Designing a minibinder against a CBS domain-containing protein

The surface this binder covers is mostly helical, with nonpolar patches lying among acidic and basic side chains. It belongs to a CBS domain-containing protein from Endozoicomonadaceae. The binder has 91 residues and meets it with two helices. Every structure and binding effect described here comes from computation, not experiment.

Target sequence: MNAHIQVRDYLLYDPPVIYGHTPLSEATELLCRHHLTGLPVVDEHKKLIGFLSEQDCIQKLLGSSYHCDFDVLASDVMRKEVLTASPSESIITLAESMQNNKPKIYPVVEDGRLIGVIGRTQILTALREQLKARQVPV

Starting binder: DRPGETPEEQRERHRRWLLAMIKDLQEDFPRDQRPARLLLDFLLGRRPEPGESPEERRARQRRAVEDYEERVADNRRDYREDLAVLRALAQ

Here is the predicted structure of the unmutated complex.
């Protein structure tokens, strides 16, 4: 494997994002519309402030239906400590670190600003292209 | 690459993490369908919105089912493709 393939070459740029003040119902609708398991949460300057998973959204919504109506925001549910990747990081090294209950999707951050996400889909795209490169025609 | 690792040791390390990714993928796939089903059940059980006719409610519910079925189909296709790539790399 070529260990010099960088995250920037395969990340999903400009993903859908959620703001801390986004109502949870709106965040859940966004996750459903894009068929996503989670989304980064940013502030008005596009700085990463958290990560919101679909499972956490649904779990909270189901709980709310049993208690009372109240406004729940993404910031009330999001995880605030988020493992991230840098755009210059080796994609192979990142893939190797995804073992042992590590995140399945990483926000990609440069100078605190969210520039994209990378997960299994992007990593496997990179690995597939490496496989094709080993089959060089004469 | 790790310091002091022979080429044979490196190939075996890479093979082990590829096999671990296959195992993770196989374990994740059925687990990943549960949130989609819970969301479908939630949307189907929602009360009618203000001013929503019975026909509008049925249309909203049909779209929820169609979105769920599309999501499951996409997930299954992606799973098969990912598994094939990982197996090819691990050989």
């Amino acid at each position: 494997m070529n260990a010099h393939i960088q995250v920037r070459d395969y990340l999903l740029y400009d993903p859908p994002v959620i703001y801390g003040h986004t109502p949870l119902s709106e965040a859940t609708e966004l996750l459903c519309r894009h068929h996503l398991t989670g989304l980064p949460v940013v502030d008005e300057h596009k700085k990463l402030i958290g990560f919101l998973s679909e499972q956490d959204c649904i779990q909270k919504l189901l709980g709310s239906s049993y208690h009372c109506d109240f406004d729940v925001l993404a910031s009330d549910v999001m995880r605030k400590e988020v493992l991230t990747a840098s755009p210059s990081e080796s994609i192979i090294t990142l893939a190797e670190s995804m073992q042992n209950n590590k995140p399945k999707i990483y926000p990609v951050v440069e100078d605190g600003r969210l520039i994209g996400v990378i997960g299994r889909t992007q990593i496997l795209t990179a690995l597939r292209e490496q496989l094709k490169a080993r089959q060089v025609p004469v | 690459d790790r310091p002091g690792e022979t080429p044979e040791e490196q190939r075996e390390r890479h093979r082990r993490w590829l096999l671990a990714m296959i195992k993770d993928l196989q374990e994740d796939f059925p687990r990943d369908q549960r949130p989609a089903r819970l969301l479908l059940d939630f949307l189907l059980g929602r009360r009618p919105e203000p001013g929503e006719s019975p026909e509008e409610r049925r249309a909203r519910q049909r779209r929820a089912v169609e979105d769920y079925e599309e999501r499951v189909a996409d997930n299954r296709r992606d799973y098969r493709e990912d598994l094939a790539v990982l197996r090819a790399l691990a050989q």

All substitutions are in the binder. Each design is made from, and compared with, the working design, meaning the best one so far.

Design 1. In which direction does L25E push predicted binding? Result: Downward. L25, in the first helix, rests against the target's R120. Glutamate might seem a natural partner for arginine, but the variant has no reliable pose. Leucine's nonpolar bulk may suit the arginine's hydrocarbon stem better. The starting design stays.

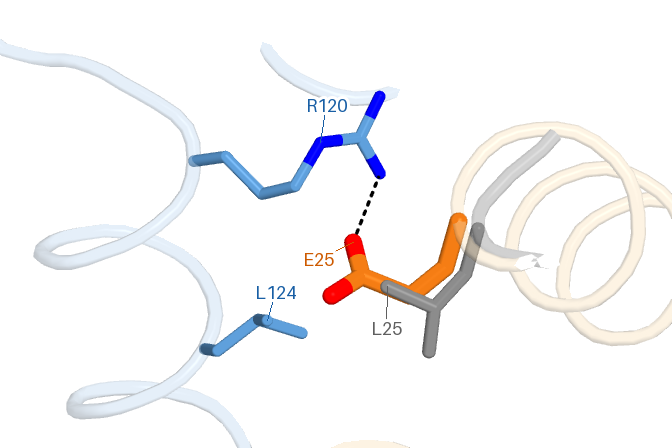
L25E near the target's R120 and L124, with the old side chain gray, the new one orange and target residues blue. Dashes in these pictures mark polar contacts in a single prediction; the text follows the consensus of the predictions, so the two can differ.

Design 2. Does R71S+E81G make this a better binder? Result: No, a worse one by prediction. In the second helix, R71 forms a salt bridge with the target's E54, while E81 only grazes the target's R128. The variant cannot be placed with confidence. Serine lacks arginine's reach and charge, and glycine tends to loosen helices, so either could be responsible. Neither is kept.

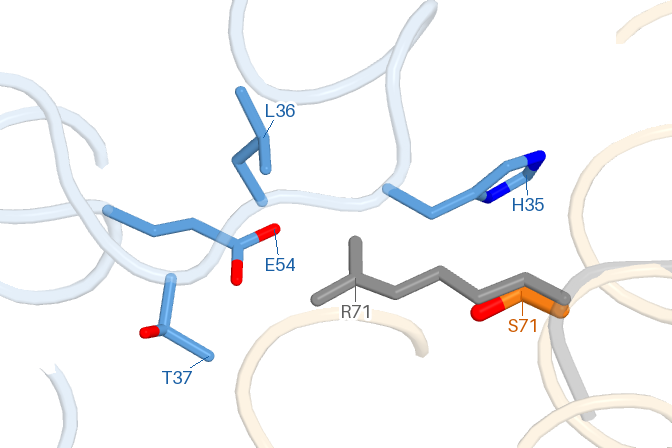
R71S beside the target's H35, L36, T37 and E54.

Design 3. Is the F42Y variant worse at binding than the working design? Result: No, it is predicted to be better. F42, in the first helix, packs against the target's L61. Tyrosine keeps that contact, adds packing against the target's Y66 and hydrogen-bonds to its D69. The hydroxyl seems to suit a spot where nonpolar surface meets an acid. Elsewhere, binder W17 and L38 gain contacts with target L127 and I58, respectively. This becomes the working design.

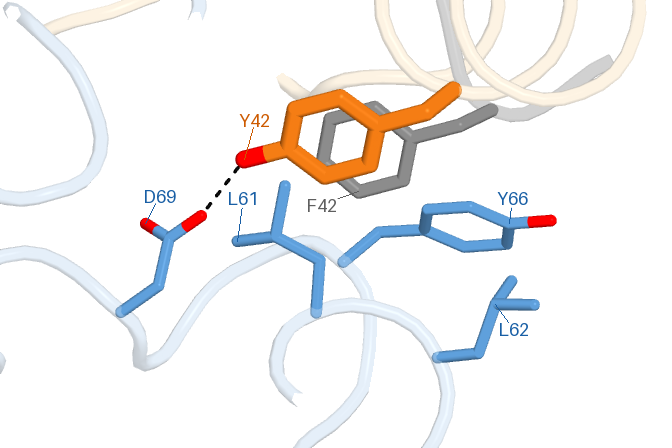
F42Y with the target's L61, L62, Y66 and D69.

Design 4. Would R71P+E81Q strengthen the binder's grip? Result: No, the modelled grip weakens. R71 lies against the target's H35 and pairs with its E54, whereas E81 is marginal to the interface. No dependable pose emerges. Proline removes the charge and can disrupt a helix, which makes it the likelier cause, though the two changes are not tested separately. Both are dropped.

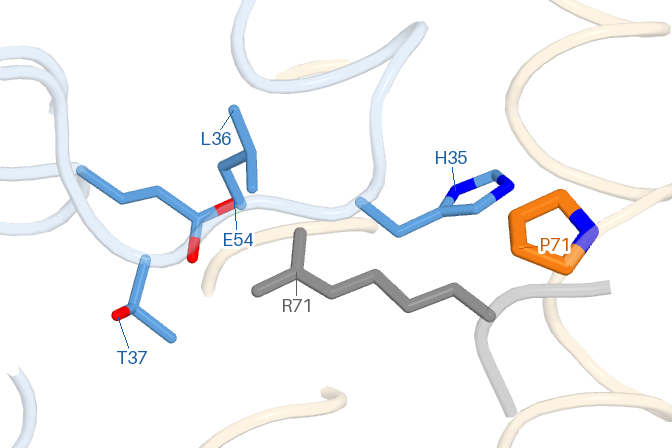
R71P near the target's H35, L36, T37 and E54.

Design 5. After W17G+L89E, does the binder hold the target more or less avidly? Result: Far less avidly, the prediction says. W17 spreads across the target's I92, A95, E96, Q99 and L127, and hydrogen-bonds to E96. L89, at the end of the second helix, sits on the target's L127 and L131. The variant's placement is uncertain, but deleting a broad ring and putting a charge against leucines could both be costly. The working design stands.

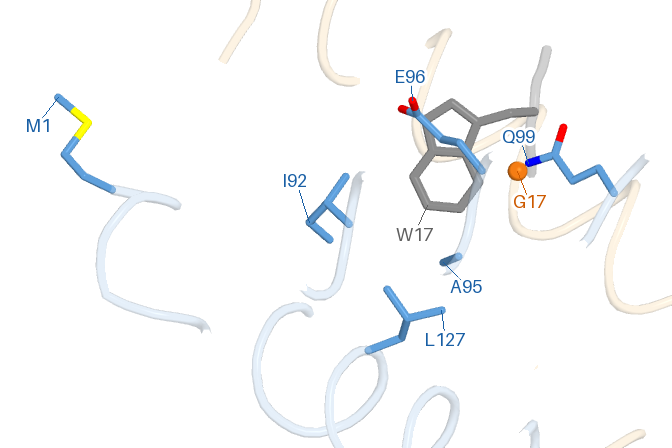
W17G among the target's M1, I92, A95, E96, Q99 and L127.

Design 6. Does L18Y+L89D reduce predicted affinity? Result: Yes, it reduces it. L18, in the first helix, just brushes the target's L127, while L89 packs against both L127 and L131. There is no trustworthy pose for the variant. A second acid at position 89 again accompanies a loss, suggesting that this patch prefers a nonpolar partner, although crowding by the tyrosine could also contribute. The pair is discarded.

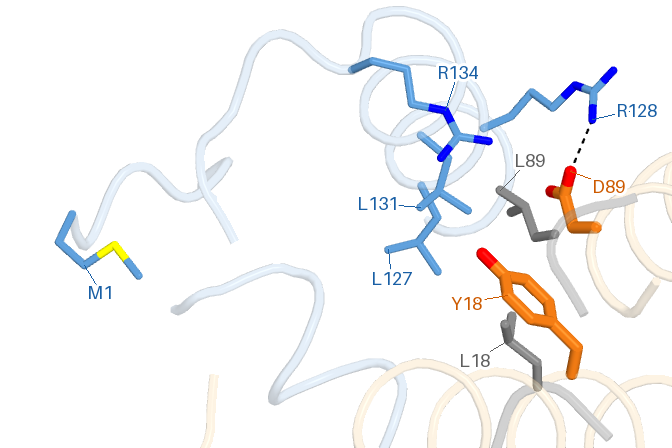
L18Y and L89D with the target's M1, L127, R128, L131 and R134.

Design 7. Which way does D74T move computed binding? Result: Nowhere; it stays about where it was. In the second helix, aspartate and threonine alike make only glancing contact with the target's H35. Binder D67 gains packing against the target's R33, to no evident benefit. The charge at position 74 appears to matter little, and D74 is retained.

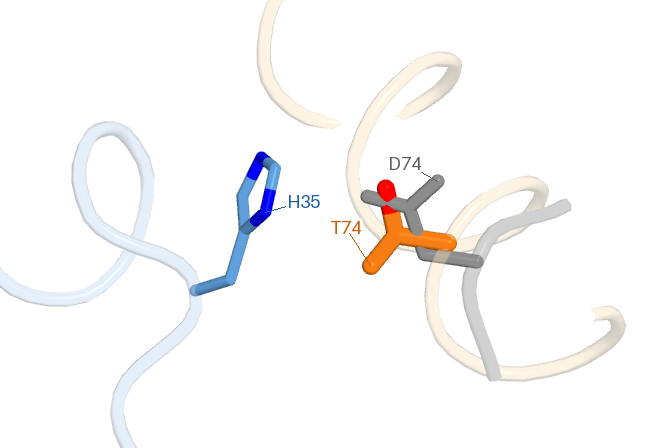
D74T next to the target's H35.

Design 8. Does R47N+D82F improve the binder? Result: Yes, it is predicted to. R47, in the connecting loop, leans on the target's H67, whereas asparagine finds no lasting contact. In the second helix, D82 touches the target's L124 and pairs with its R128; phenylalanine gives up that salt bridge and packs against target R120 and L124. Binder Y42 and L43 gain contacts around target S25, T28 and E29, while binder L25 and L86 each lose one. Covering nonpolar surface with a ring is a plausible benefit, but the credit cannot be divided. Both substitutions enter the working design.

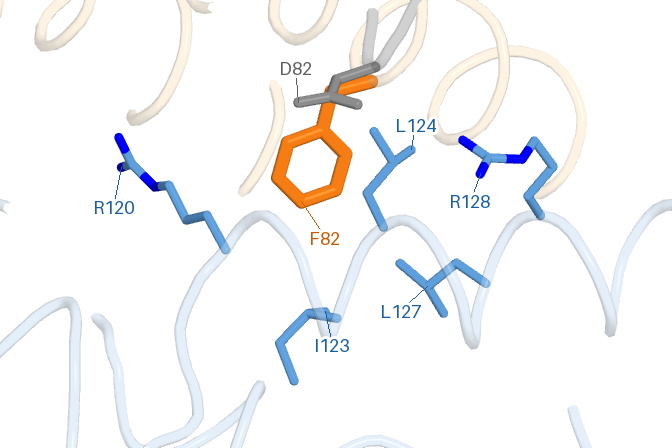
D82F with the target's R120, I123, L124, L127 and R128.

Design 9. Is the D32G variant a poorer binder than the working design? Result: Yes, far poorer in the model. D32, in the first helix, forms a salt bridge with the target's R120. Glycine makes no consistent contact, and binder L43 loses its packing against the target's E29. The lost charge need not be the main cause, since glycine's flexibility may unsettle the helix itself. The substitution is dropped.

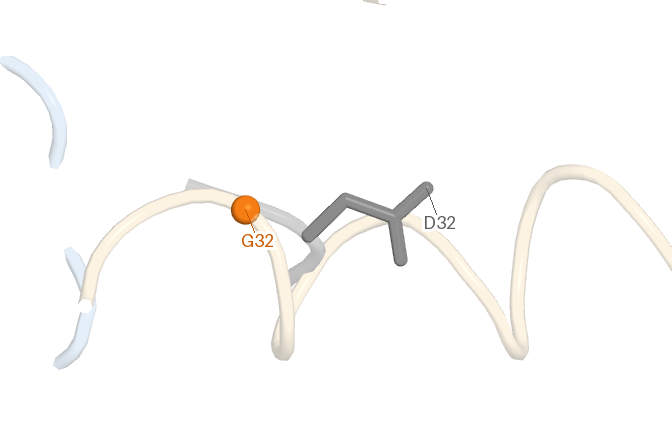
D32G, with the old binder laid onto the new pose and no target residue near enough to draw.

Design 10. Would R13H+F82D tighten the grip on the target? Result: No, it is expected to loosen it. In the first helix, R13's salt bridge with the target's E96 becomes a hydrogen bond from histidine. Aspartate at 82 keeps contact with the target's L124 but not its R120. Binder L25 and L86 recover their earlier contacts, while Y42 and L43 lose packing around target S25 and T28. This partial reversal of design 8 fits a preference for phenylalanine, though R13H clouds the comparison. Neither is kept.

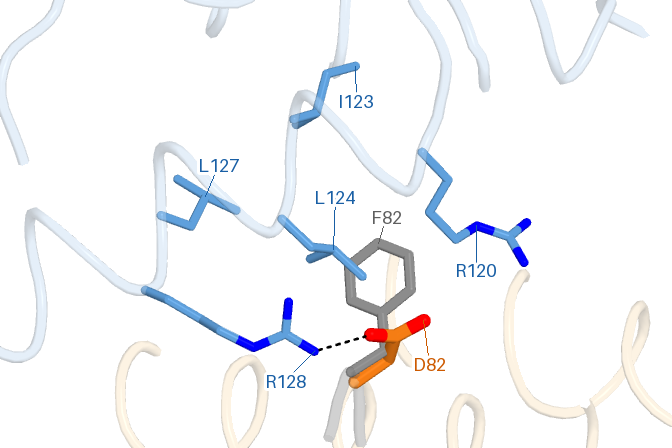
F82D with the target's R120, I123, L124, L127 and R128.

Design 11. With L18R+A20S, is binding more or less avid? Result: Less avid, as computed. L18 now packs against the target's M1, a contact that arginine does not maintain. Nearby, A20 skims the target's Q99, and serine makes a hydrogen bond to it. An exposed hydrogen bond may be too little to repay lost nonpolar packing, and serine also favors helices less than alanine does. The working design is unchanged.

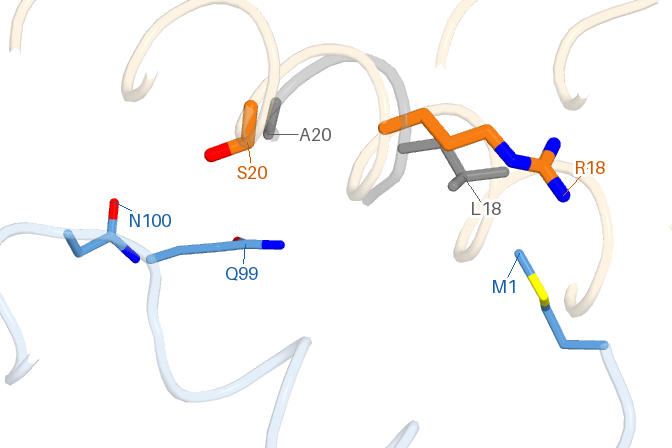
L18R and A20S near the target's M1, Q99 and N100.

Design 12. Does R46K+V85F lower the binder's affinity? Result: Yes, predicted affinity falls sharply. R46, in the loop, touches and hydrogen-bonds to the target's S25. V85, in the second helix, nestles among the target's L124, L127 and R128. The variant has no convincing pose. Phenylalanine may be too large for the space valine fills, although lysine may also fail to reproduce arginine's hydrogen bond. Both are set aside.

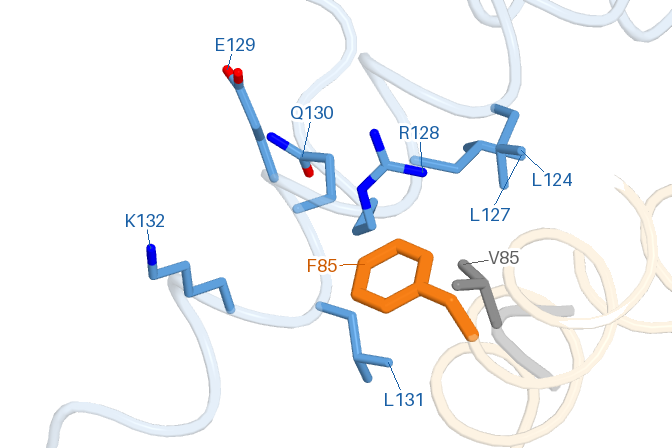
V85F, laid onto the earlier design's pose, beside the target's L124, L127, R128, E129, Q130, L131 and K132.

Design 13. In which direction does P35N shift modelled binding? Result: Upward. P35, in the first helix, packs against the target's E54 and I58. Asparagine keeps the I58 contact and hydrogen-bonds to the target's Q55. Binder D24 gains a salt bridge with target K104, and R71 a hydrogen bond to the backbone of target L36, though binder D32 now lies near the like-charged target E54. The amide probably suits this partly polar spot, and removing proline may relax the helix. P35N joins the working design.

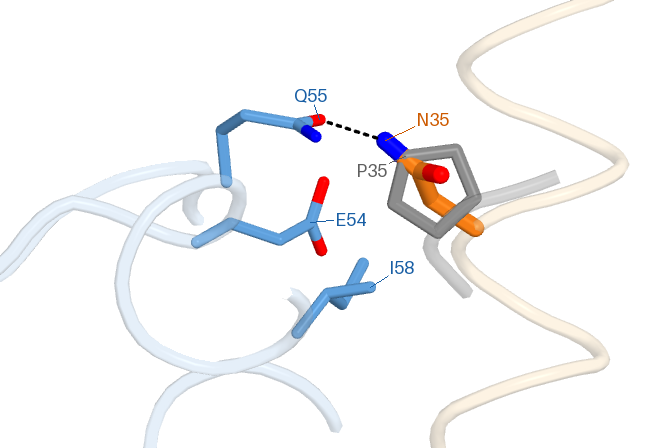
P35N with the target's E54, Q55 and I58.

Design 14. Does D74E+D78L make a better binder? Result: No, it is predicted to be much the same. D74 now hydrogen-bonds to the target's H35 as well as touching it; glutamate keeps only the packing. One helical turn along, aspartate and leucine at 78 both hardly reach the target's T121 and L124. Both positions look peripheral, unless the effects cancel. Neither change is adopted.

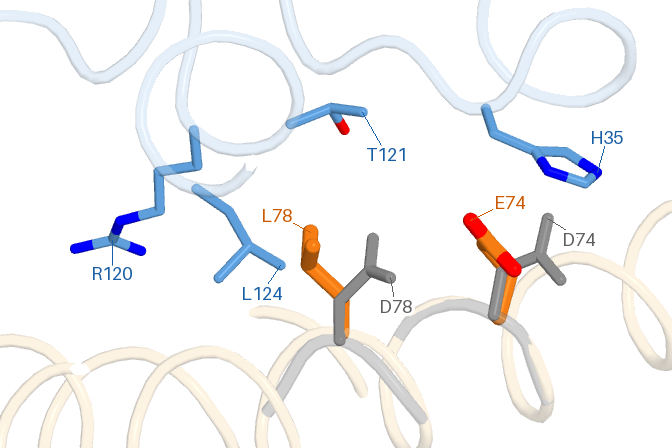
D74E and D78L near the target's H35, R120, T121 and L124.

Design 15. Does the L39E+E49D variant bind worse than the working design? Result: Yes, its computed binding is worse. L39, in the first helix, packs against the target's T28, C32, E54 and I58. Glutamate loses the C32 contact and brings negative charge close to E54. In the loop, E49 touches the target's F70 and sits near its E29; aspartate has no stable contact. Binder R46 also loses its hydrogen bond to target S25. The acid at 39 is the more obvious suspect, but it is not tested alone. Both are discarded.

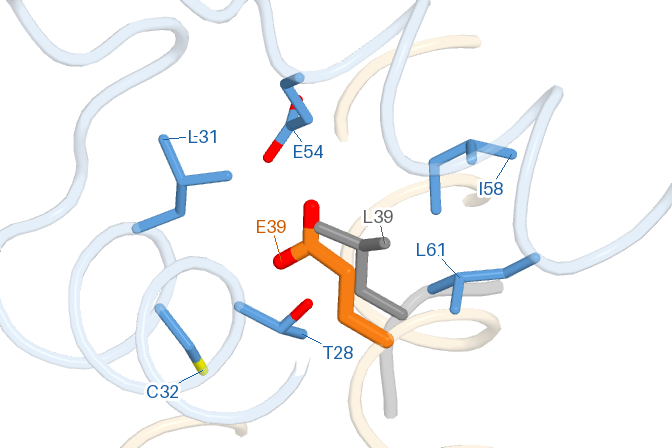
L39E among the target's T28, L31, C32, E54, I58 and L61.

Design 16. Would L43M+R71W give a stronger grip? Result: No, the predicted grip is weaker. L43, in the first helix, touches the target's T28 and E29, and methionine keeps only E29. Tryptophan at 71 still packs against the target's H35, but lacks arginine's salt bridge to target E54 and hydrogen bond to the target's L36 backbone. Binder D67 also loses a salt bridge with target R33. Bulk apparently cannot replace these polar links, though methionine may share the blame. The working design stays.

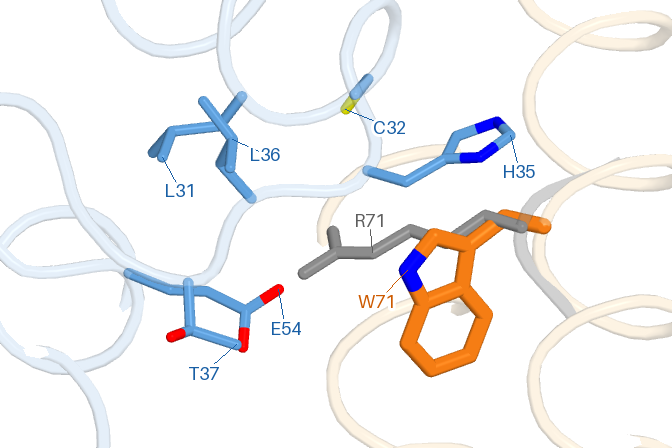
R71W with the target's L31, C32, H35, L36, T37 and E54.

Design 17. After D32L+D78V, does the binder bind more or less avidly? Result: More avidly, by prediction. D32 sits close to the target's like-charged E54; leucine removes that pairing and only lightly touches target T37, E54 and R120. Valine at 78 remains as marginal as aspartate. Binder D24, R31 and R71 gain, respectively, a salt bridge with target R120, a hydrogen bond to Q55 and packing against C32. Relieving repulsion with a residue that, unlike glycine, favors a helix could explain the gain, but D78V may contribute. Both are kept.

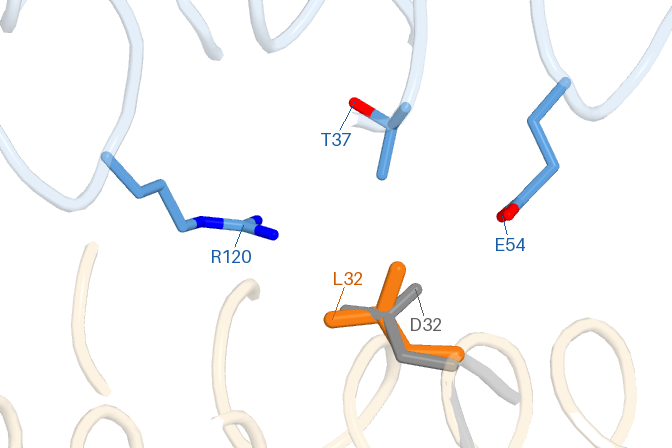
D32L near the target's T37, E54 and R120.

The best design overall is design 17, which carries D32L+P35N+F42Y+R47N+D78V+D82F. It is predicted to bind far better than the starting binder, with a confidently modelled interface.

Final binder: DRPGETPEEQRERHRRWLLAMIKDLQEDFPRLQRNARLLLDYLLGRNPEPGESPEERRARQRRAVEDYEERVADNRRVYREFLAVLRALAQ

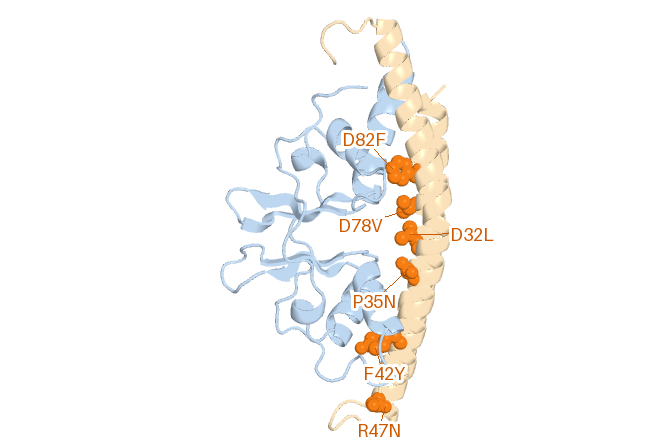
The final complex, with the target pale blue, the binder pale orange and the side chains that differ from the start as orange spheres.

What does this target want from a binder? The predictions favor nonpolar side chains of fitting size along the target helix bearing R120, L124, L127 and L131: binder L25, F82, V85 and L89. They also favor the broad ring of binder W17 over target I92 and E96, binder L18 against target M1, and binder L39 against target C32 and I58.

Around that packing, they favor well-placed polar groups: tyrosine at binder position 42 between target L61 and D69, asparagine at 35 facing target Q55, and arginines at 13 and 71 paired with target E96 and E54. Binder position 32 appears to suit an uncharged helix former, while 74 and 78 seem tolerant.

The predictions argue against acids at binder positions 25, 39 and 89, glycine or proline within the contact helices, and a large ring at 85. The evidence is most direct for positions 25, 32, 35 and 42, each changed alone; most of the other preferences are inferred from paired substitutions.